# Redesigning a minibinder against a DinB family protein

The target is a DinB family protein from Flavobacterium: MPKEIINQMDAALTETLQLLSSLNEEKINKIPFEGSWTTAQVAQHLYKSIKGMDELLYTPSQQADRNPEEKAQWLKDIFLNYENKMKSPDFILPEDKYYNQSELKDSLESAKDKMTEAAKNSKLEEMAPLPEGHPLNGITKLETLYFITYHTIRHNHQMKNIREQLQ

The starting minibinder is: QPKAYFDDIIELVKLIIKFFKNGLNPEILIEVVKLIREIAKKHNLDPETVFEAAAQFYGALSEGPDQNEGFKKILEELKQ

A model of the two together, with the target as the first chain:
Amino acid sequence: MPKEIINQMDAALTETLQLLSSLNEEKINKIPFEGSWTTAQVAQHLYKSIKGMDELLYTPSQQADRNPEEKAQWLKDIFLNYENKMKSPDFILPEDKYYNQSELKDSLESAKDKMTEAAKNSKLEEMAPLPEGHPLNGITKLETLYFITYHTIRHNHQMKNIREQLQ
Amino acid sequence: QPKAYFDDIIELVKLIIKFFKNGLNPEILIEVVKLIREIAKKHNLDPETVFEAAAQFYGALSEGPDQNEGFKKILEELKQ
């Protein structure tokens, strides 16, 4: 049961690493077309969204009093609807800089490994202990895995499109 | 458990997407601001906190930089 989503999350992030590796460092830093992030910026955005969520899983919290997968379908619907492509407000943008490919790959791989390990060793039916006002506040630890998975799959789709444009 | 903050943020994000897809329609802008205020009151939060949470979640759907016109309009209306 949680084993399936843990494997899907790990597989989604493994694909991200493969996409990041399929281009050289110059290309991952190249803007593919007007109004787009670079491959490196997408990877950095994903890394920032995952960083620290392993610690969230290890933090004891209350048992959910609902189906701990209740919100998984909502997450899937919003992230895997590719017609809802929008652009970030300025205060959420990844840094406009040249990214070191090896460093970015190592950070993502470390975050993936930490998250997979935490997911295997945590009580996923507990509420995620997020602060009041956090955009995800009210989901379970199990639902953070669905969030990471669908968010990553969406950006893998974006990275594939970027790669196509750079060819 | 009663409708959680996350459910409210998702509803707000969907309305913001509708706002952008409809050319920053002023009637939808009013709906967005009203919903932000309702969520803030329900959860005892500042409206700006709710706005920022929705913008953060919306950012996860983003593929590139933005001119920020739509978000600026929401924030300006909210501060009225």

Every structure and binding outcome here comes from a computer prediction rather than a measurement.

## 1. A53F/E63K

Would the A53F/E63K variant bind more weakly than the starting design, or more strongly? Far more weakly, the prediction says, and it cannot place the variant on the target with confidence.

In the starting design, binder Ala53, in helix 3, rests against target Pro135. Binder Glu63, in the following loop, makes backbone hydrogen bonds to target Trp37, Met86 and Gln158. Added bulk at 53 or reversed charge at 63 could be disruptive, but without a reliable pose either reason is a guess.

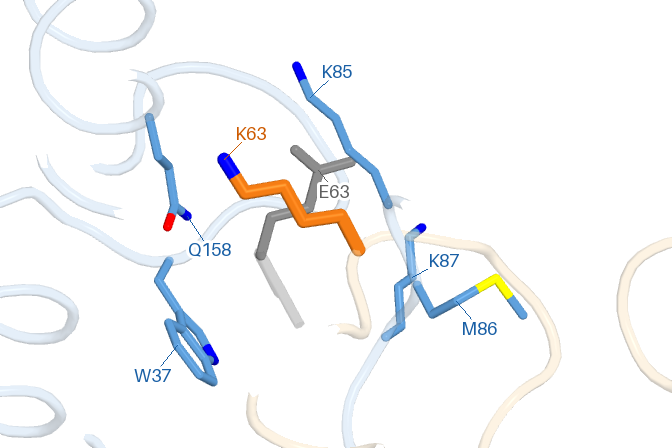
E63K, with the variant overlaid on the starting pose, near target Trp37, Lys85, Met86, Lys87 and Gln158 (old side chain gray, new orange, target blue). Only one of the repeated predictions is pictured each time, with dashes for its possible hydrogen bonds; the discussion ignores those that don't recur across predictions.

## 2. A55M/D66I

If A55M/D66I were made, would you expect a stronger or weaker binder? Weaker is the prediction, so the starting design remains the current lead.

In helix 3, binder Met55 keeps alanine's contact with target Phe91 and also reaches Pro89. In the loop, binder Ile66 gives up target Lys87 for Ser88, Pro89, Asp90 and Leu93. Meanwhile, binder Ser62 loses a hydrogen bond to target Ser88. The added bulk may unsettle the fit between the two loops.

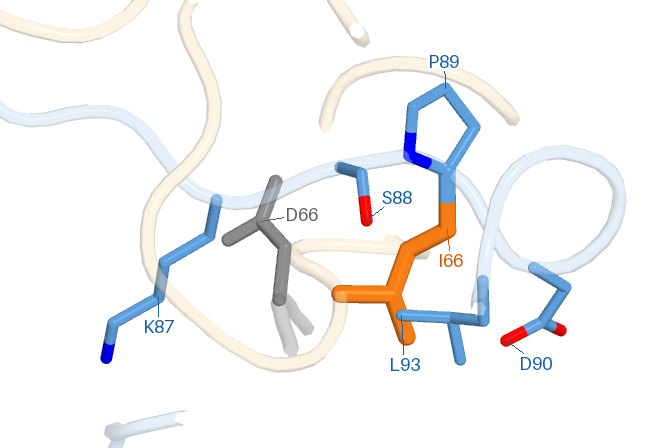
D66I beside target Lys87, Ser88, Pro89, Asp90 and Leu93.

## 3. L45Y/Y58V

Does L45Y/Y58V leave affinity intact? Yes, predicted affinity is about the same, and the lead stands.

Binder Leu45, in a loop, only grazes target Gly133, whereas tyrosine lies against Glu132 and Gly133 and hydrogen bonds to the latter's backbone. In helix 3, binder Val58 still touches target Met86, as the larger tyrosine did. The gain at 45 may be minor, or offset by the smaller residue at 58.

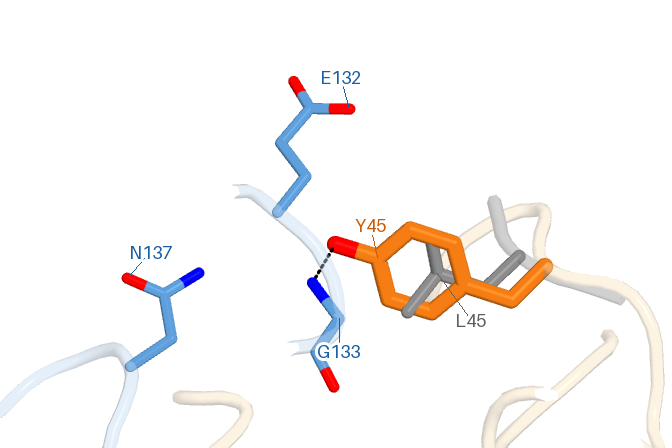
L45Y near target Glu132, Gly133 and Asn137.

## 4. Y5Q/K21Q/D66N

Would Y5Q/K21Q/D66N bind more weakly than the current lead, or more strongly? Probably neither: the two are predicted to be roughly equal, and the changes are set aside.

In helix 1, binder Gln5 replaces tyrosine's hydrogen bond to the target Gly133 backbone and adds one to His134, while binder Gln21 bonds to target Asn84 as lysine did. Binder Asn66 keeps its backbone bond to target Ser88, and neighboring Gln67 takes over the contact with target Lys87. These polar replacements seem to do much the same jobs.

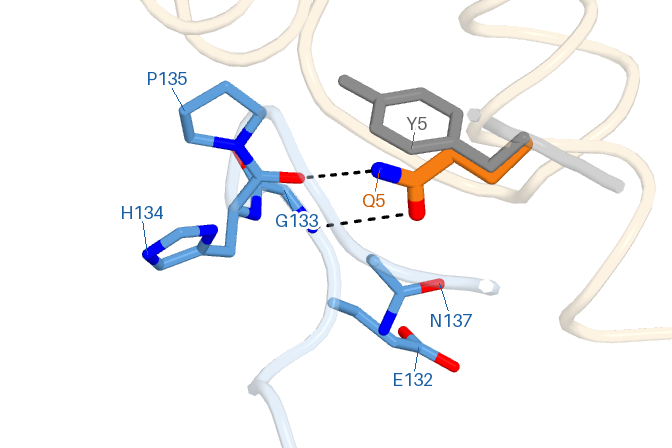
Y5Q beside the target loop from Glu132 to Asn137.

## 5. L45F/E63L

With L45F/E63L, would you call the result a stronger or weaker binder? Weaker, according to the model.

Binder Phe45 lies against target Glu132 and Gly133 but has no hydroxyl for hydrogen bonding. Binder Leu63 touches target Lys85 and Gln158, yet loses glutamate's backbone bond to Trp37. Since another aromatic residue was tolerated at 45, suspicion falls on 63, where a hydrophobic side chain now sits in polar surroundings.

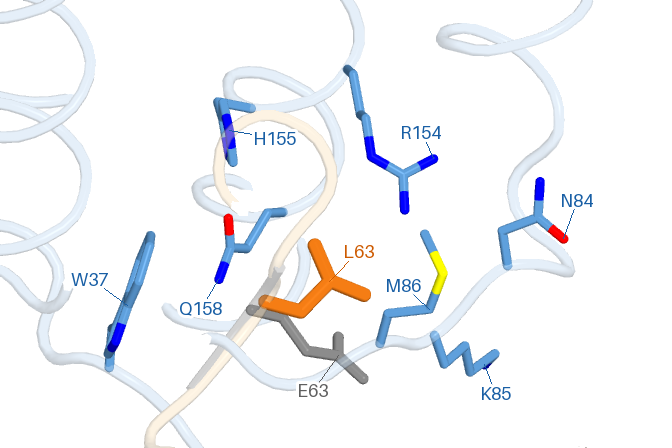
E63L among target Trp37, Lys85, Met86, Arg154 and Gln158.

## 6. F20L/G59A

Is affinity unchanged by F20L/G59A? No, predicted affinity rises, and this variant becomes the current lead.

Binder position 20, in helix 1, has no lasting target contact with either side chain. In helix 3, binder Gly59 only brushed the target, while alanine settles its methyl group against target Ile92. Alanine also favors a helix more than glycine does. Both effects could help, although Leu20 may contribute from within the binder.

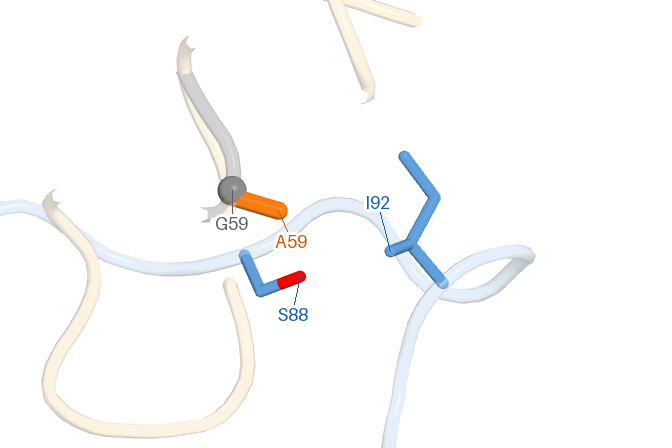
G59A next to target Ser88 and Ile92.

## 7. A55L/F71M

Would A55L/F71M hold the target more loosely than the current lead, or more tightly? More loosely, by prediction.

Binder Leu55 extends beyond target Phe91 to Ile92, but binder Phe51 loses its own contact with Phe91. In helix 4, binder Met71 still meets target Pro89, though without the flat aromatic face that stacks well on proline. Crowding at 55, loss of the ring, or both could be responsible.

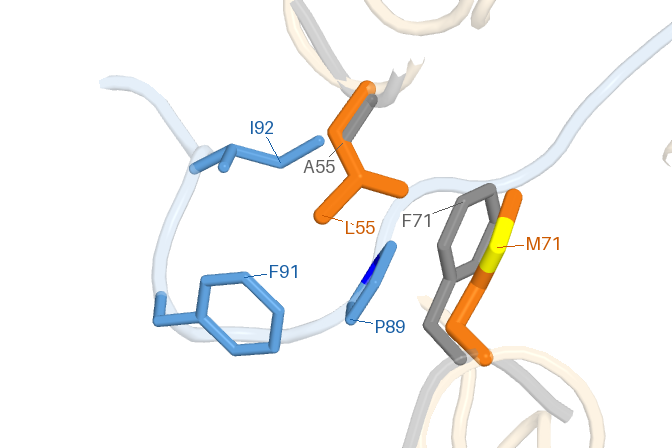
A55L and F71M around target Pro89, Phe91 and Ile92.

## 8. Y5I/A55K

If Y5I/A55K were made, would binding be stronger or weaker? The computed answer is weaker.

Binder Ile5 stays against target Asn137 but loses tyrosine's packing and hydrogen bond at Gly133. Binder Lys55 puts a long, charged side chain against target Phe91, and binder Phe51 again loses that ring. Methionine, leucine and lysine at 55 have each appeared in a poorer variant, suggesting that a small residue fits best, though none was tested alone.

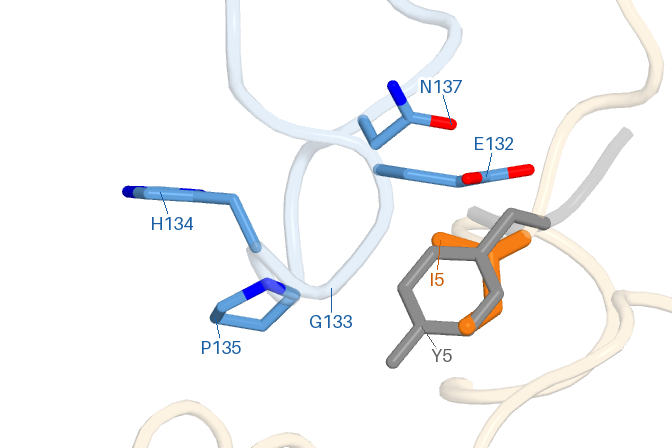
Y5I near target Gly133, His134, Pro135 and Asn137.

## 9. L61I/E63Y/D66N

Does affinity survive L61I/E63Y/D66N? No, predicted affinity falls sharply.

At the end of helix 3, binder Leu61 nestles among target Ile78, Phe79, Met86 and Arg154, and isoleucine, which branches closer to the backbone, loses Met86. Binder Tyr63 gains a hydrogen bond to target His157 but drops the backbone bond to Trp37. Binder Asn66 loses the backbone bond to target Ser88 that it kept in variant 4. Together, these losses suggest a loop pulled out of position.

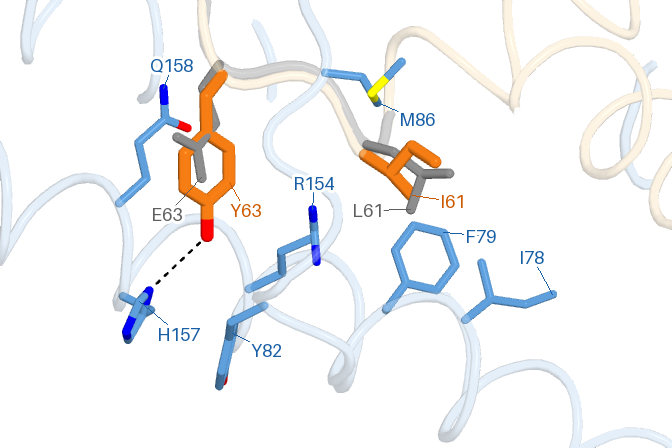
E63Y and L61I among target Ile78, Phe79, Met86, Arg154, His157 and Gln158.

## 10. K21L/E63R

Would K21L/E63R bind more weakly than the current lead, or more strongly? More weakly, the model suggests.

Binder Leu21 cannot make lysine's hydrogen bond to target Asn84 and has no persistent target contact. Binder Arg63 preserves all of glutamate's contacts, so they do not explain any cost there. Charge might: with target Lys85, Lys87 and Arg154 nearby, a negative side chain plausibly suits this spot better than a positive or neutral one.

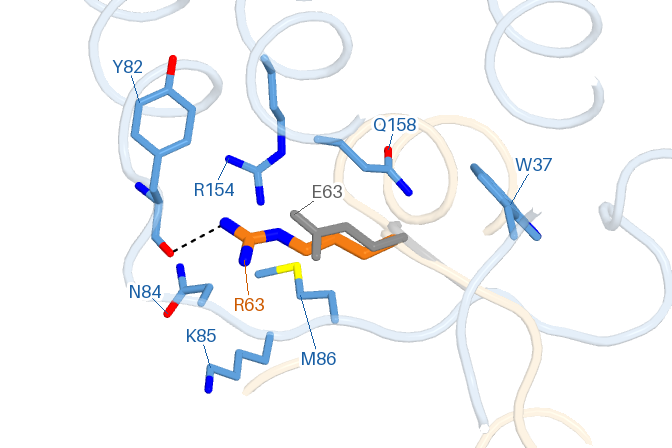
E63R near target Trp37, Lys85, Met86, Arg154 and Gln158.

## 11. Y5W/P65M

Would you call Y5W/P65M a stronger or weaker binder? Much weaker, by prediction.

Binder Trp5 still covers target Gly133 and Asn137, with its hydrogen bond moving to the His134 backbone. Binder Met65 keeps proline's contact with target Leu93, adds Trp37 and makes a backbone bond to Gly35. These contacts do not account for the drop. Proline may have been holding the loop in shape, or tryptophan may fit awkwardly.

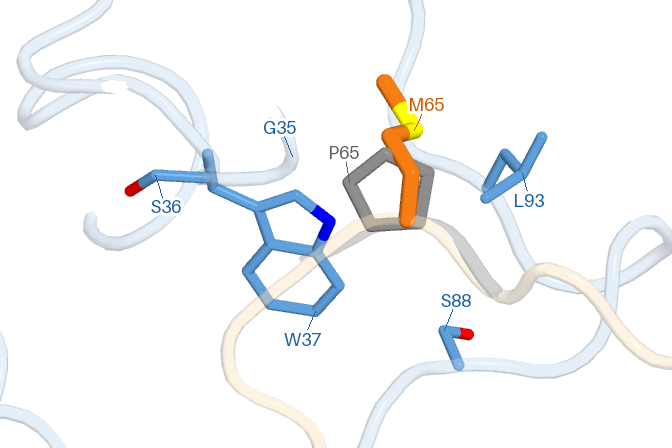
P65M beside target Gly35, Ser36, Trp37, Ser88 and Leu93.

## 12. Y5F/D66G

Does Y5F/D66G leave affinity where it was? No, it is predicted to increase, and both changes enter the current lead.

Binder Phe5 gives up the hydroxyl's hydrogen bond but lies against target Gly133, His134 and Asn137. Nearby, binder Phe6 gains target Leu75 and binder Ile9 gains target Pro135. Those gains also appeared with Y5I/A55K, so they cannot be the whole explanation. Binder Gly66 no longer touches target Lys87 but keeps the backbone bond to Ser88, and its flexibility may ease the loop's fit.

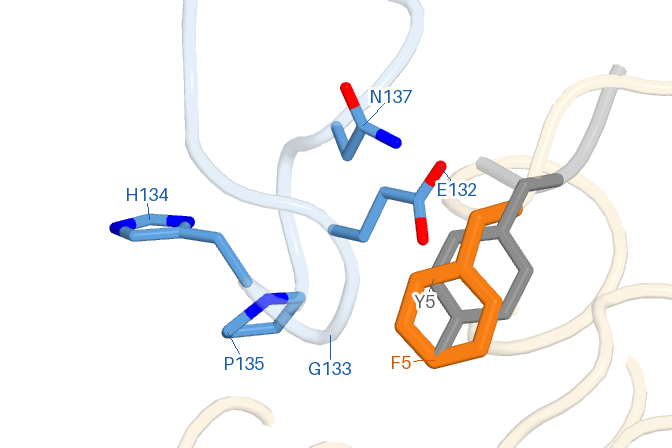
Y5F against target Gly133, His134, Pro135 and Asn137.

## 13. I10V/K42R/A60L

Would I10V/K42R/A60L bind more weakly than the current lead, or more strongly? More strongly, the model predicts, so all three changes carry forward.

Binder Ala60, in helix 3, touches target Phe79 and His151. Leucine keeps both, reaches Phe147 and adds a backbone hydrogen bond to His151 alongside the one to His155. In helix 1, binder Val10 meets target Ile78 where isoleucine met Trp74. Position 42, in helix 2, makes no sustained target contact before or after. Better filling of the aromatic pocket at 60 is an attractive explanation, though no variant isolates it.

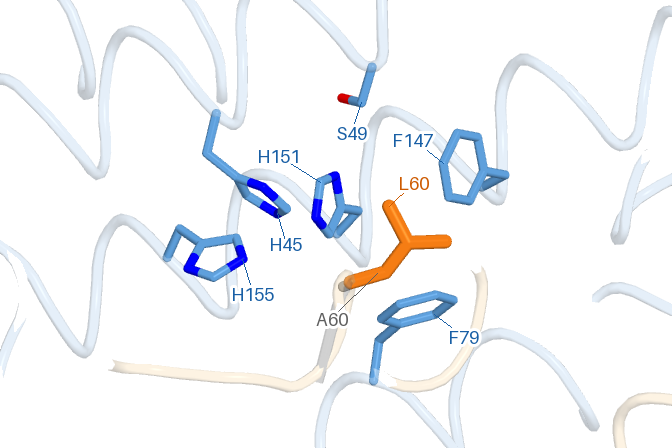
A60L among target His45, Ser49, Phe79, Phe147, His151 and His155.

## 14. F5Y/L60I/L61M

If F5Y/L60I/L61M were made, would you expect a stronger or weaker binder? A far weaker one is predicted.

Binder Tyr5 regains its hydrogen bond to target Gly133 but loses contact with His134 and Pro135. Binder Ile60 and Met61 touch the same target residues as the leucines did, and Ile60 adds a backbone bond to target His45. Farther along, binder Tyr58 loses its bond to the target Lys87 backbone. The contacts explain so large a drop only partly, and side-chain shape at 60 and 61 may matter too.

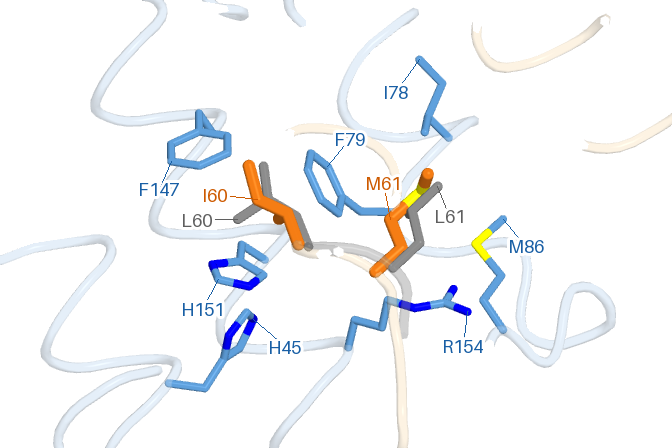
L60I and L61M among target His45, Ile78, Phe79, Met86, Phe147, His151 and Arg154.

## 15. F5A/F6E/K21E

Does F5A/F6E/K21E preserve affinity? No, modelled affinity drops steeply.

Binder Ala5 no longer holds the target loop around Pro135. Binder Phe6 had packed against target Lys71, Leu75, Leu136 and Ile139. Glutamate forms a salt bridge with Lys71 but abandons the other three, along with the backbone bond to Asn137. Binder Glu21 loses target Asn84. A salt bridge probably cannot repay the loss of so much hydrophobic packing.

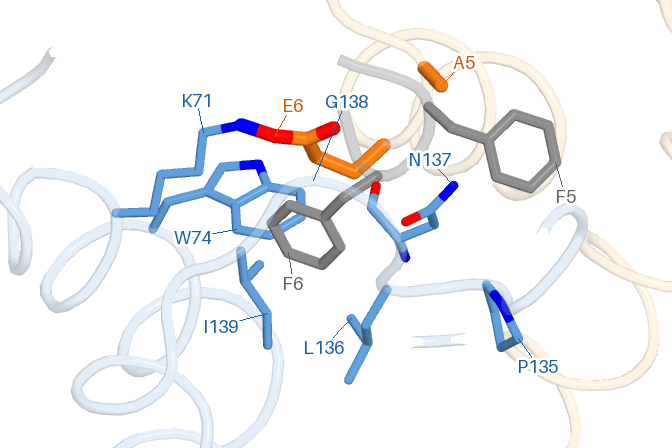
F6E and F5A near target Lys71, Trp74, Pro135, Leu136, Asn137 and Ile139.

## 16. F5M/I9L

Would F5M/I9L bind more weakly than the current lead, or more strongly? More weakly, in the prediction.

Binder Met5 retains only target Asn137 from the patch that phenylalanine covered. Binder Leu9 touches target Pro135 as isoleucine did, but binder Ala53 loses that proline, and binder Phe57 loses target Phe79 and Leu136. The changes in helix 1 seem to disturb how helix 3 sits as well.

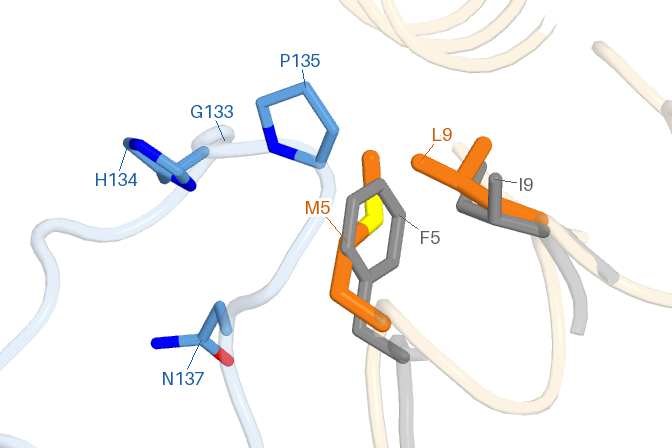
F5M and I9L beside target Gly133, His134, Pro135 and Asn137.

## 17. L60W/G66K/Q67D

With L60W/G66K/Q67D, would you call the binder stronger or weaker? Neither: predicted binding is comparable, and the lead is kept.

Binder Trp60 retains leucine's contacts and reaches target Pro135 and Leu136, while binder Phe5 and Phe57 lose those respective partners. Binder Lys66 keeps the backbone bond to target Ser88 and touches Lys87, whereas binder Asp67 loses both of glutamine's corresponding contacts. The variant appears to redistribute contacts with little net gain.

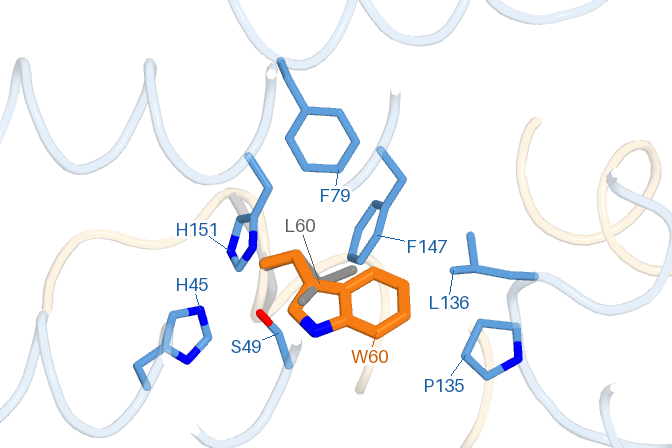
L60W among target Phe79, Pro135, Leu136, Phe147 and His151.

## What the target wants from a binder

The best design is variant 13, which carries Y5F/I10V/F20L/K42R/G59A/A60L/D66G. Its interface is confidently modelled, and it is predicted to bind far better than the starting design.

Its sequence is: QPKAFFDDIVELVKLIIKFLKNGLNPEILIEVVKLIREIAKRHNLDPETVFEAAAQFYALLSEGPGQNEGFKKILEELKQ

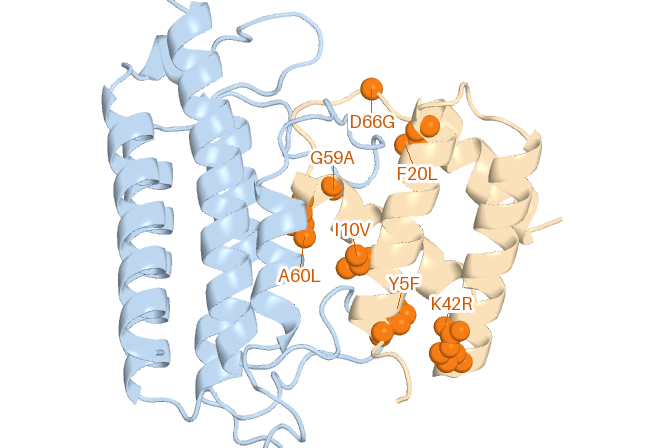
The final complex, with the target pale blue, the binder pale orange and side chains that differ from the start as orange spheres.

Because changes came in groups, each preference is an inference. In helix 1, the predictions favor phenylalanine at binder positions 5 and 6, against the target's Gly133 to Ile139 loop and Leu75. A polar residue at 21 keeps the hydrogen bond to target Asn84.

In helix 3, they favor alanine at 55 and 59, facing target Phe91 and Ile92. Binder Phe57, Leu60 and Leu61 form the hydrophobic center around target Phe79, with tryptophan apparently tolerated at 60.

In the following loop, they favor Glu63, which forms a salt bridge with target Lys87 in the final model, along with Pro65 and Gly66. This loop grips target Trp37, Met86 and Ser88 largely through backbone hydrogen bonds.

The predictions argue against enlarging 55, replacing Glu63 or Pro65, putting isoleucine at 60 or 61, and trading the aromatic rings of helix 1 for small or charged residues. Extra contacts alone are a poor guide, since several variants gained them and were still predicted to bind more weakly.